# Side chains at a minibinder interface

The target is a phage tail assembly protein from bacteria.

Target sequence: MSVSIKKQNDDVFEVTVADSITTIHEVTVTNQRLSDLTDNNVTKIQLLEFSFRFLLQREPNTSILSSFDINVISKYFSNYKDEVRRWCDEG

Starting minibinder: NPISEEQIQEIKDLIEEVAAKALEKGKEEYAKIILGMEDYYVEYAKNEKEYEEVMGILRRKLAAL

Modelled complex:
């Protein structure tokens, strides 16, 4: 299983998850979202890498929406924001 | 191609079915999360392709319970 990320524009990223079934996800990460989640201590791509690692430990890639704002993750998993903070503090 | 009111109702019904099975399995937090996503899924499913995507995700979640 591999995850690759391609920037589409400042706010939109294409995340490809290559597994038994390959899925592609358009994820929106605004500057406001990055600031709220990380206090700008990491890049949007670093946040997306962490976020998909977080998601894929908890659900298969076929259960992830094909297009979403990154804040949707915290609606599914209430500990997401705390885990992002912990990850940022460890770096 | 906007989806019909019947298709919107099917999304809502399937969300309730997933939540009900989750509660049967003792997964109260999961059920709460799924019920809380109703508005998001309904707004996401603006056409047939997105409707089928949401229904597919919900069916897979149901089967995994």
């Amino acid at each position: 299983m591999s995850v690759s990320i391609k920037k589409q524009n400042d706010d939109v990223f294409e995340v490809t998850v290559a597994d038994s079934i390959t899925t592609i996800h358009e994820v929106t990460v605004t500057n406001q979202r990055l600031s709220d989640l990380t206090d700008n201590n990491v890049t949007k791509i670093q946040l997306l890498e962490f976020s998909f690692r977080f998601l894929l430990q908890r659900e298969p890639n076929t259960s992830i929406l094909s297009s979403f704002d990154i804040n949707v993750i915290s609606k599914y998993f209430s500990n997401y924001k705390d885990e992002v903070r912990r990850w940022c503090d460890e770096g | 191609n906007p989806i019909s009111e019947e298709q919107i109702q099917e999304i809502k019904d399937l969300i309730e079915e997933v939540a009900a099975k989750a509660l049967e399995k003792g997964k109260e937090e999961y059920a709460k999360i799924i019920l809380g996503m109703e508005d998001y899924y309904v707004e996401y499913a603006k056409n047939e392709k997105e409707y089928e995507e949401v229904m597919g995700i919900l069916r897979r979640k149901l089967a995994a319970l």

All structures and outcomes here are computational predictions, judged at the binding interface rather than measured.

## Helix 2 and the surface around target Y76

Step 1 makes two substitutions in helix 2 of the binder, M37→S and Y41→M, and ranks worse than the start. Originally, M37 rests against target K75 and Y76, while Y41 both touches and hydrogen-bonds to target Y76. The variant cannot be placed reliably, so its contacts are unknown. Serine may be too short to cover the surface that methionine reaches, but either substitution could be responsible. The start remains the incumbent, the best design so far.

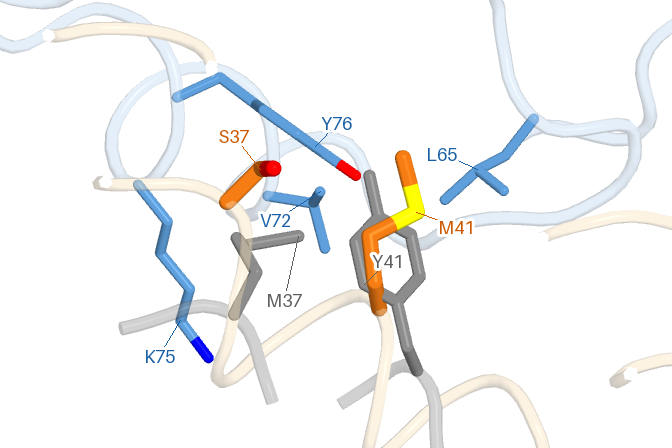
Binder Y41→M and M37→S beside target L65, V72, K75 and Y76, with old side chains in gray, new ones in orange and target residues in blue. Throughout, dashed lines are the polar contacts of just the one model drawn; the text follows the consensus of the predictions, so the two can differ.

Step 2 combines E16→Y in helix 1 with I33→R in helix 2, for a large predicted gain. Binder position 16 has no lasting contact with the target in either form. At position 33, isoleucine touches only target Y76, whereas arginine also reaches F77. Its long chain and flat guanidinium group suit aromatic neighbours, making it the likelier contributor, though it is not tested alone. Both substitutions enter the incumbent.

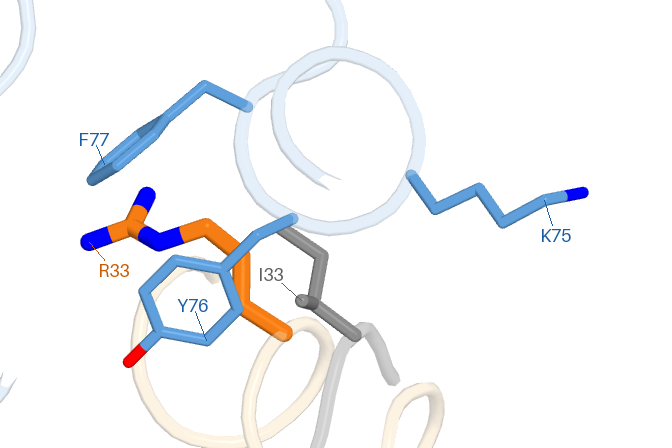
Binder I33→R with target K75, Y76 and F77.

In step 3, I34→V and Y40→R, both in helix 2, score far below the incumbent. Binder I34 sits against target Y76, which the shorter valine only grazes. Binder Y40 lies along target K75; arginine keeps that contact and adds V72, but brings its positive charge close to the lysine. Repulsion and thinner packing plausibly outweigh the additions, which include a contact between binder Y44 and target S67.

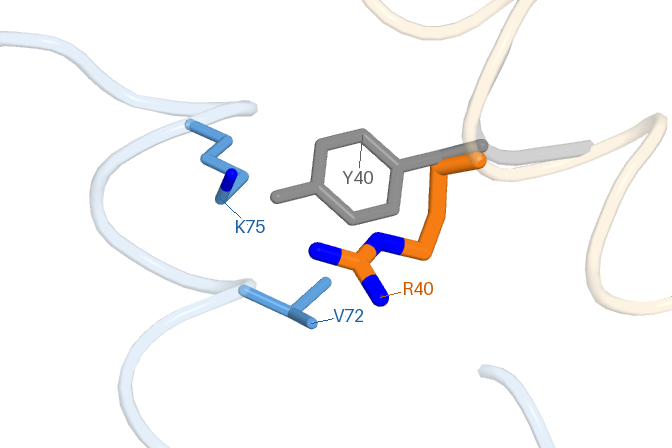
Binder Y40→R with target V72 and K75.

Step 4 puts M37→F and Y40→W into helix 2, and predicted affinity decreases sharply. Phenylalanine retains methionine's contacts with target K75 and Y76 and adds V72. At binder position 40, tryptophan leaves target K75 for L65 and V72. These hydrophobic contacts look reasonable and do not explain the loss: touching more of the target need not mean fitting it better.

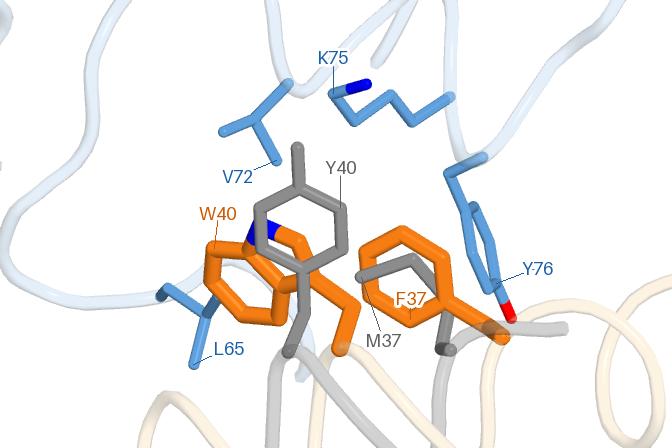
Binder Y40→W and M37→F with target L65, V72, K75 and Y76.

## Helices 2 and 3 along the target's E59–S66 stretch

Step 5 pairs E6→K in helix 1 with K61→R in helix 3, and the predicted loss is large. Binder E6 has no stable partner on the target, but K61 forms a salt bridge with target E59 and a hydrogen bond to Y76. The variant has no dependable bound model. Arginine preserves the charge, so lysine's particular geometry may matter, although the charge reversal at position 6 could also contribute.

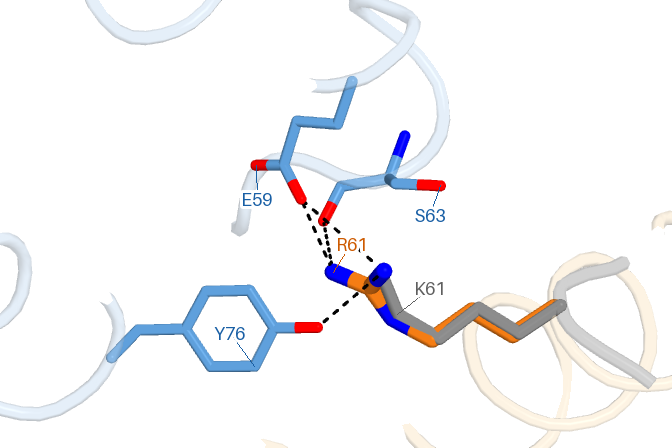
Binder K61→R with target E59, S63 and Y76.

With Y41→W and K61→G, step 6 ranks far worse. In the incumbent, Y41 leans on target L65 and K61 links target E59 and Y76; how the variant sits is uncertain. Glycine cannot supply lysine's side-chain interactions and tends to destabilize helices, while tryptophan may crowd target L65.

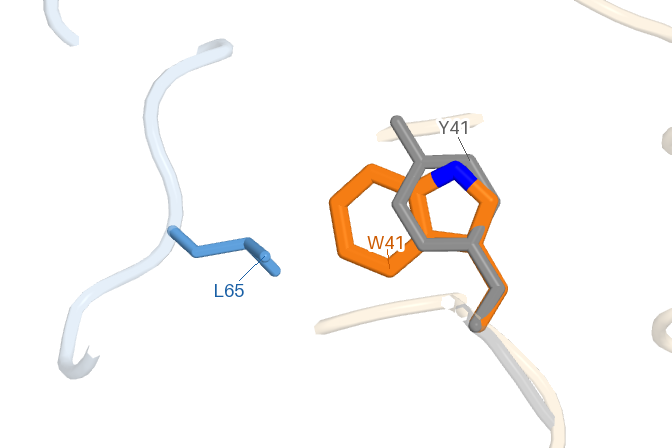
Binder Y41→W near target L65, with the variant overlaid on the earlier design's pose.

Step 7, Y40→D with Y41→W, is predicted to be strongly deleterious. The original tyrosines meet target K75 and L65, respectively, and no trustworthy arrangement emerges for their replacements. Aspartate might seem a natural partner for lysine, but it is short, favors helices poorly and lacks a ring to pack with. The bulky tryptophan is also a suspect.

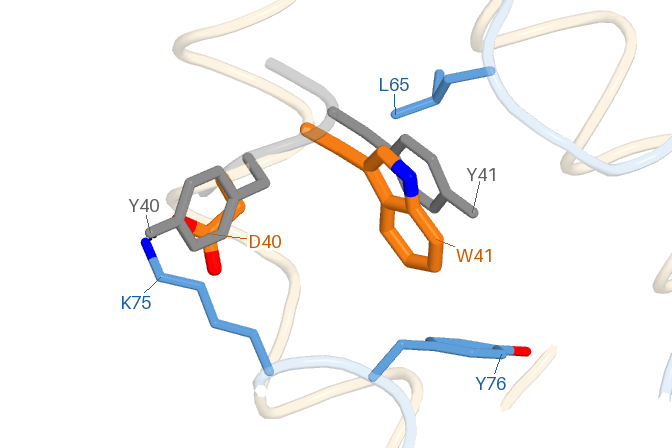
Binder Y40→D and Y41→W with target L65, K75 and Y76.

Step 8 introduces M37→W in helix 2 and E53→S in helix 3, scoring far below the incumbent. Before the change, M37 covers target K75 and Y76, and E53 nestles against target S66, hydrogen-bonding to its backbone and side chain. The new complex is too uncertain to read. Serine probably cannot span glutamate's distance, and a rigid indole may fit less easily than flexible methionine.

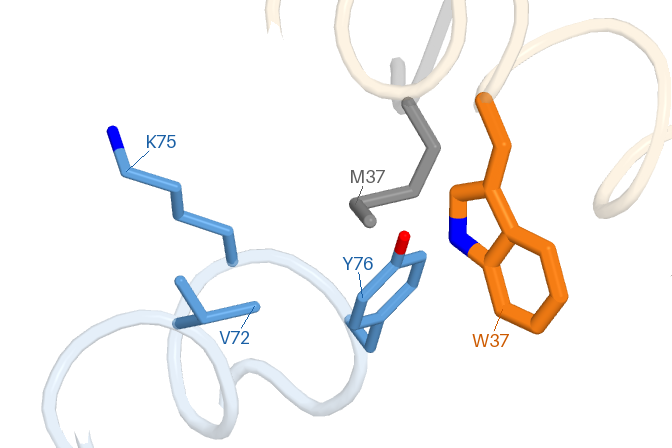
Binder M37→W with target V72, K75 and Y76.

In step 9, I8→K in helix 1 accompanies Y41→L in helix 2, and predicted affinity increases. Neither residue at position 8 engages the target consistently. Leucine meets target L65 just as tyrosine does, so the contacts alone do not explain the gain. A compact aliphatic side chain may simply fit better there. Both substitutions are carried forward.

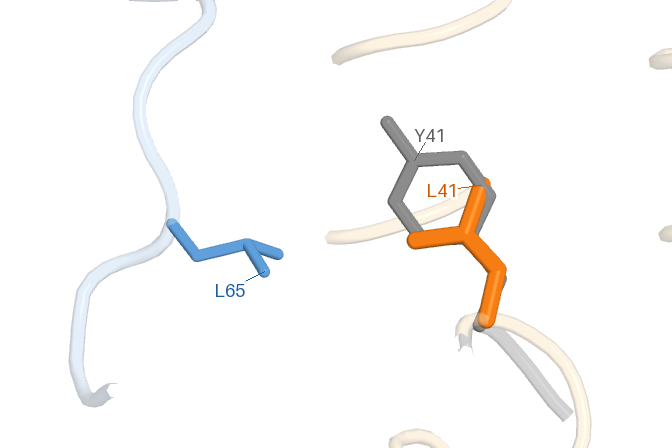
Binder Y41→L with target L65.

Step 10 restores the starting glutamate with Y16→E and adds L58→Y in helix 3; the pair ranks better. Position 16 still has no regular target contact. Tyrosine at 58 brushes target Y76, where leucine has no steady partner. Meanwhile, binder I57 loses its packing against target L65, as does binder R60 against target T62. This exchange offers no clear reason for the gain, and effects within the binder may contribute. The variant becomes the incumbent.

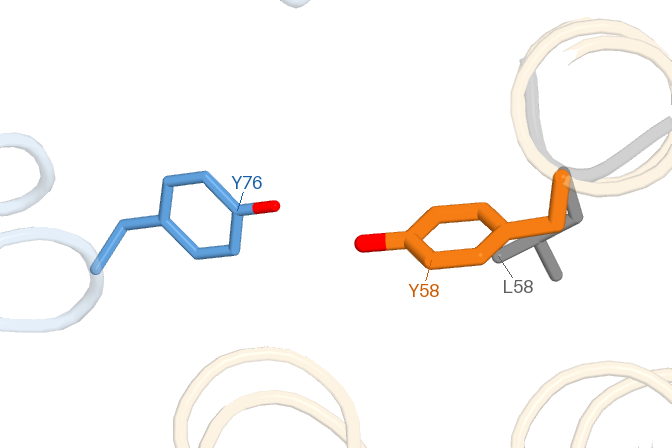
Binder L58→Y with target Y76.

Step 11 removes two charges from helix 3 through E53→Q and K61→N, at a large predicted loss. Glutamine keeps the hydrogen bonds to target S66 and also touches L65. Asparagine bonds to target S63, giving up lysine's links to E59 and Y76. Elsewhere, binder Y44 gains a hydrogen bond to the backbone of target S67, and binder R60 again rests on target T62. Because position 53 retains its bonds, the lost lysine interactions are the likelier cause.

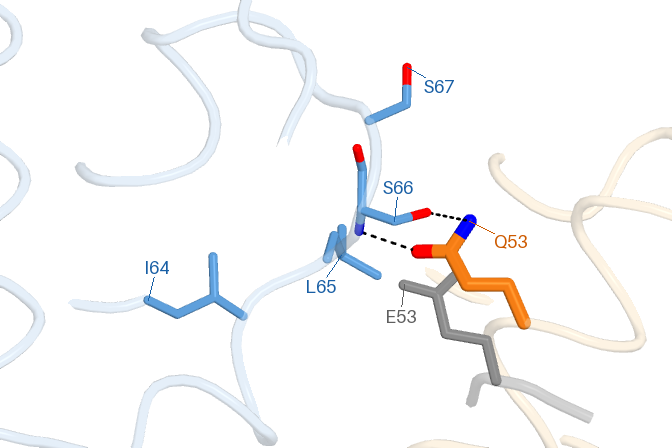
Binder E53→Q with target I64, L65, S66 and S67.

## The target's aromatic pair and its L65–S66 loop

Step 12 makes R33→L and I34→V in helix 2, and predicted affinity decreases steeply. Leucine touches target Y76 and F77, as arginine does, but valine loses isoleucine's hold on Y76. Valine at 34 also appears in step 3, suggesting that isoleucine's extra carbon matters. Losing arginine's guanidinium group could carry a cost of its own.

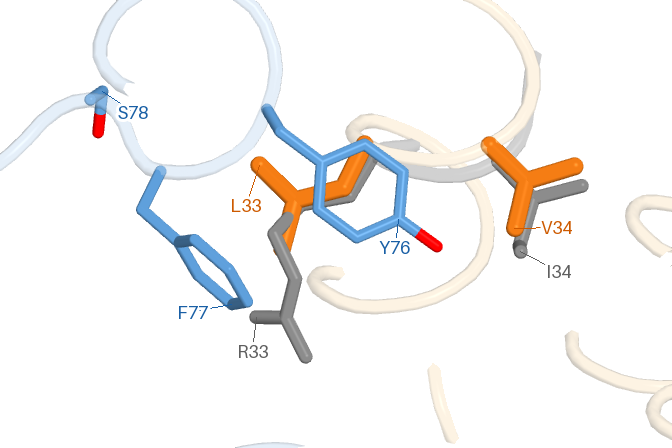
Binder R33→L and I34→V with target Y76, F77 and S78.

Y40→N in helix 2 and I57→V in helix 3 make up step 13, which ranks far worse. In this incumbent, Y40 contacts target V72 and I57 contacts target S63. The variant's position on the target is unresolved. Both replacements are smaller and may leave gaps in the interface.

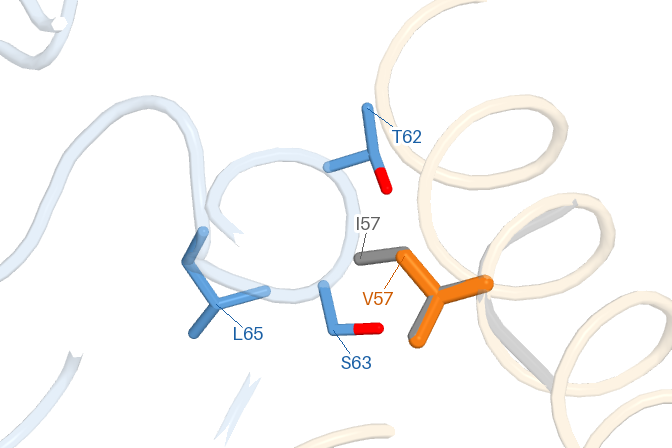
Binder I57→V, superimposed on the earlier design's pose, with target T62, S63 and L65.

Step 14 tests Y44→S in helix 2 with E53→Y in helix 3 and is predicted to be highly deleterious. Binder Y44 lies against target L65, and both Y44 and E53 hydrogen-bond to target S66. No reliable placement is found for the variant. Both new residues carry hydroxyls, but hydrogen bonds depend on distance and direction, which such different shapes are unlikely to preserve.

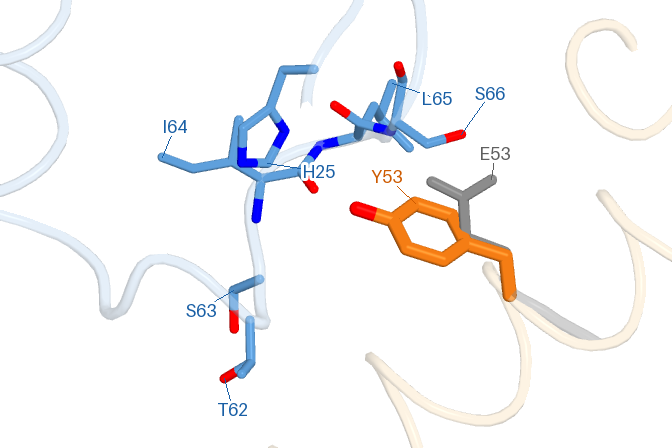
Binder E53→Y, laid over the earlier design's pose, with target H25 and T62 through S66.

Step 15 joins Y40→D to the reversion L41→Y and scores far below the incumbent. The outgoing residues cover target V72 and L65, respectively; the incoming ones cannot be positioned with confidence. A carboxylate is a poor partner for valine, and the reversion undoes part of step 9, so both may contribute.

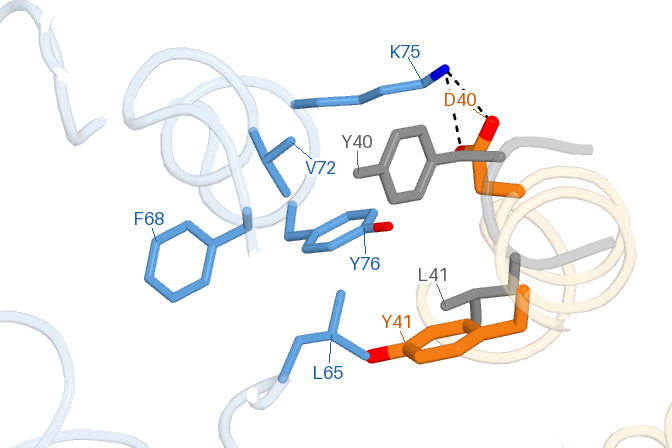
Binder Y40→D and L41→Y with target L65, F68, V72, K75 and Y76.

In step 16, Y44→H in helix 2 and R60→L in helix 3 bring a large predicted loss. Histidine maintains neither tyrosine's packing against target L65 nor its hydrogen bond to S66. Leucine's side chain cannot replace arginine's hydrogen bond to the backbone of target T62. Neither finds another steady partner, which probably accounts for the result.

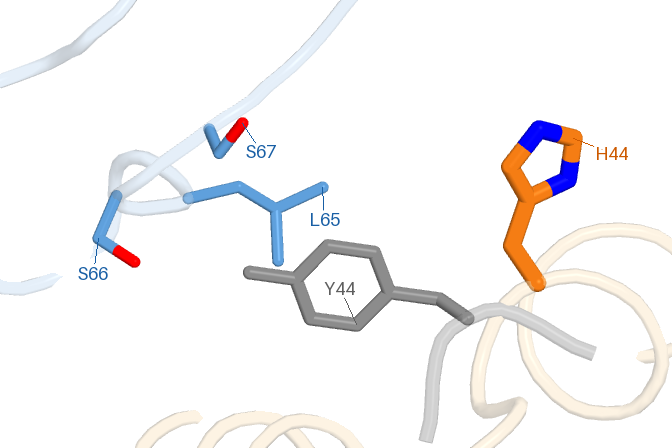
Binder Y44→H with target L65, S66 and S67.

Step 17 combines R33→Y with Y58→F and ranks far worse. Where arginine lies against target Y76 and F77, tyrosine only skims K75, Y76 and S78. Phenylalanine at 58 keeps a faint contact with target Y76, but binder K61 loses its hydrogen bond to that residue. A looser fit around the target's aromatic pair is a plausible cause, though the two substitutions cannot be separated.

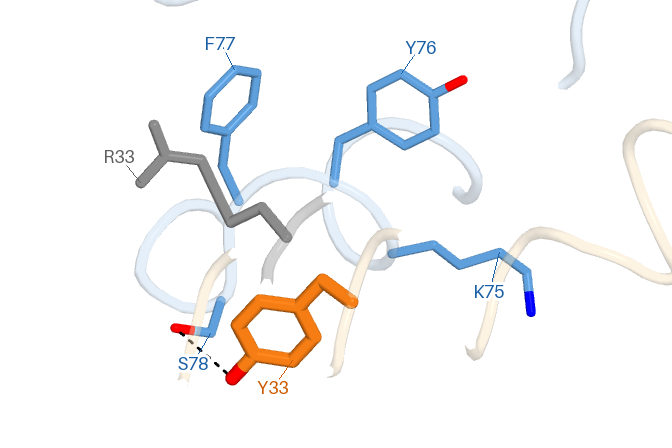
Binder R33→Y with target K75, Y76, F77 and S78.

## The whole interface

The best design is the incumbent from step 10, which differs from the start by I8→K, I33→R, Y41→L and L58→Y. It ranks far better than the start, and its interface is predicted with confidence.

Best design: NPISEEQKQEIKDLIEEVAAKALEKGKEEYAKRILGMEDYLVEYAKNEKEYEEVMGIYRRKLAAL

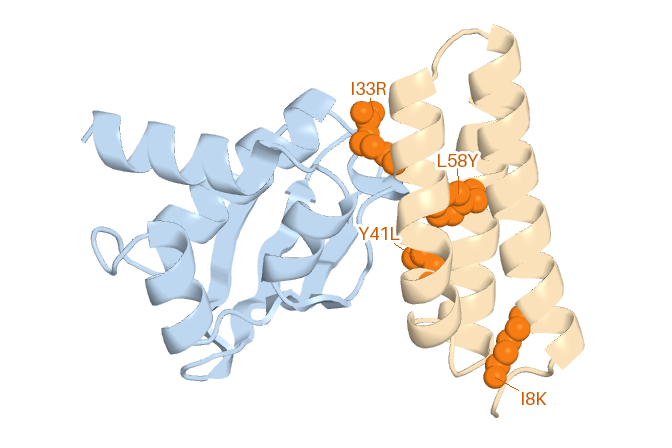
The whole final complex, with the target in pale blue, the binder in pale orange and side chains that differ from the start as orange spheres.

Every step changes two residues, so preferences at single positions remain inferences. On binder helix 2, the predictions favor a long arginine at 33 against target Y76 and F77, isoleucine at 34 against Y76, and flexible methionine at 37 across K75 and Y76. They also favor tyrosine at 40 over target V72, compact leucine at 41 against L65, and tyrosine at 44 to reach both L65 and S66.

On helix 3, the favored contacts are mostly polar: glutamate at 53 for target S66, arginine at 60 for the backbone of target T62, and lysine at 61 for target E59 and Y76. Isoleucine at 57 adds packing against target S63, while tyrosine at 58 is peripheral.

The predictions disfavor variants that put bulky rings at binder position 37 or 41, replace the tyrosine at 40 with a charged, smaller or larger residue, shorten the packing side chains, or disturb the partners of target E59 and S66, even through substitutions that look conservative.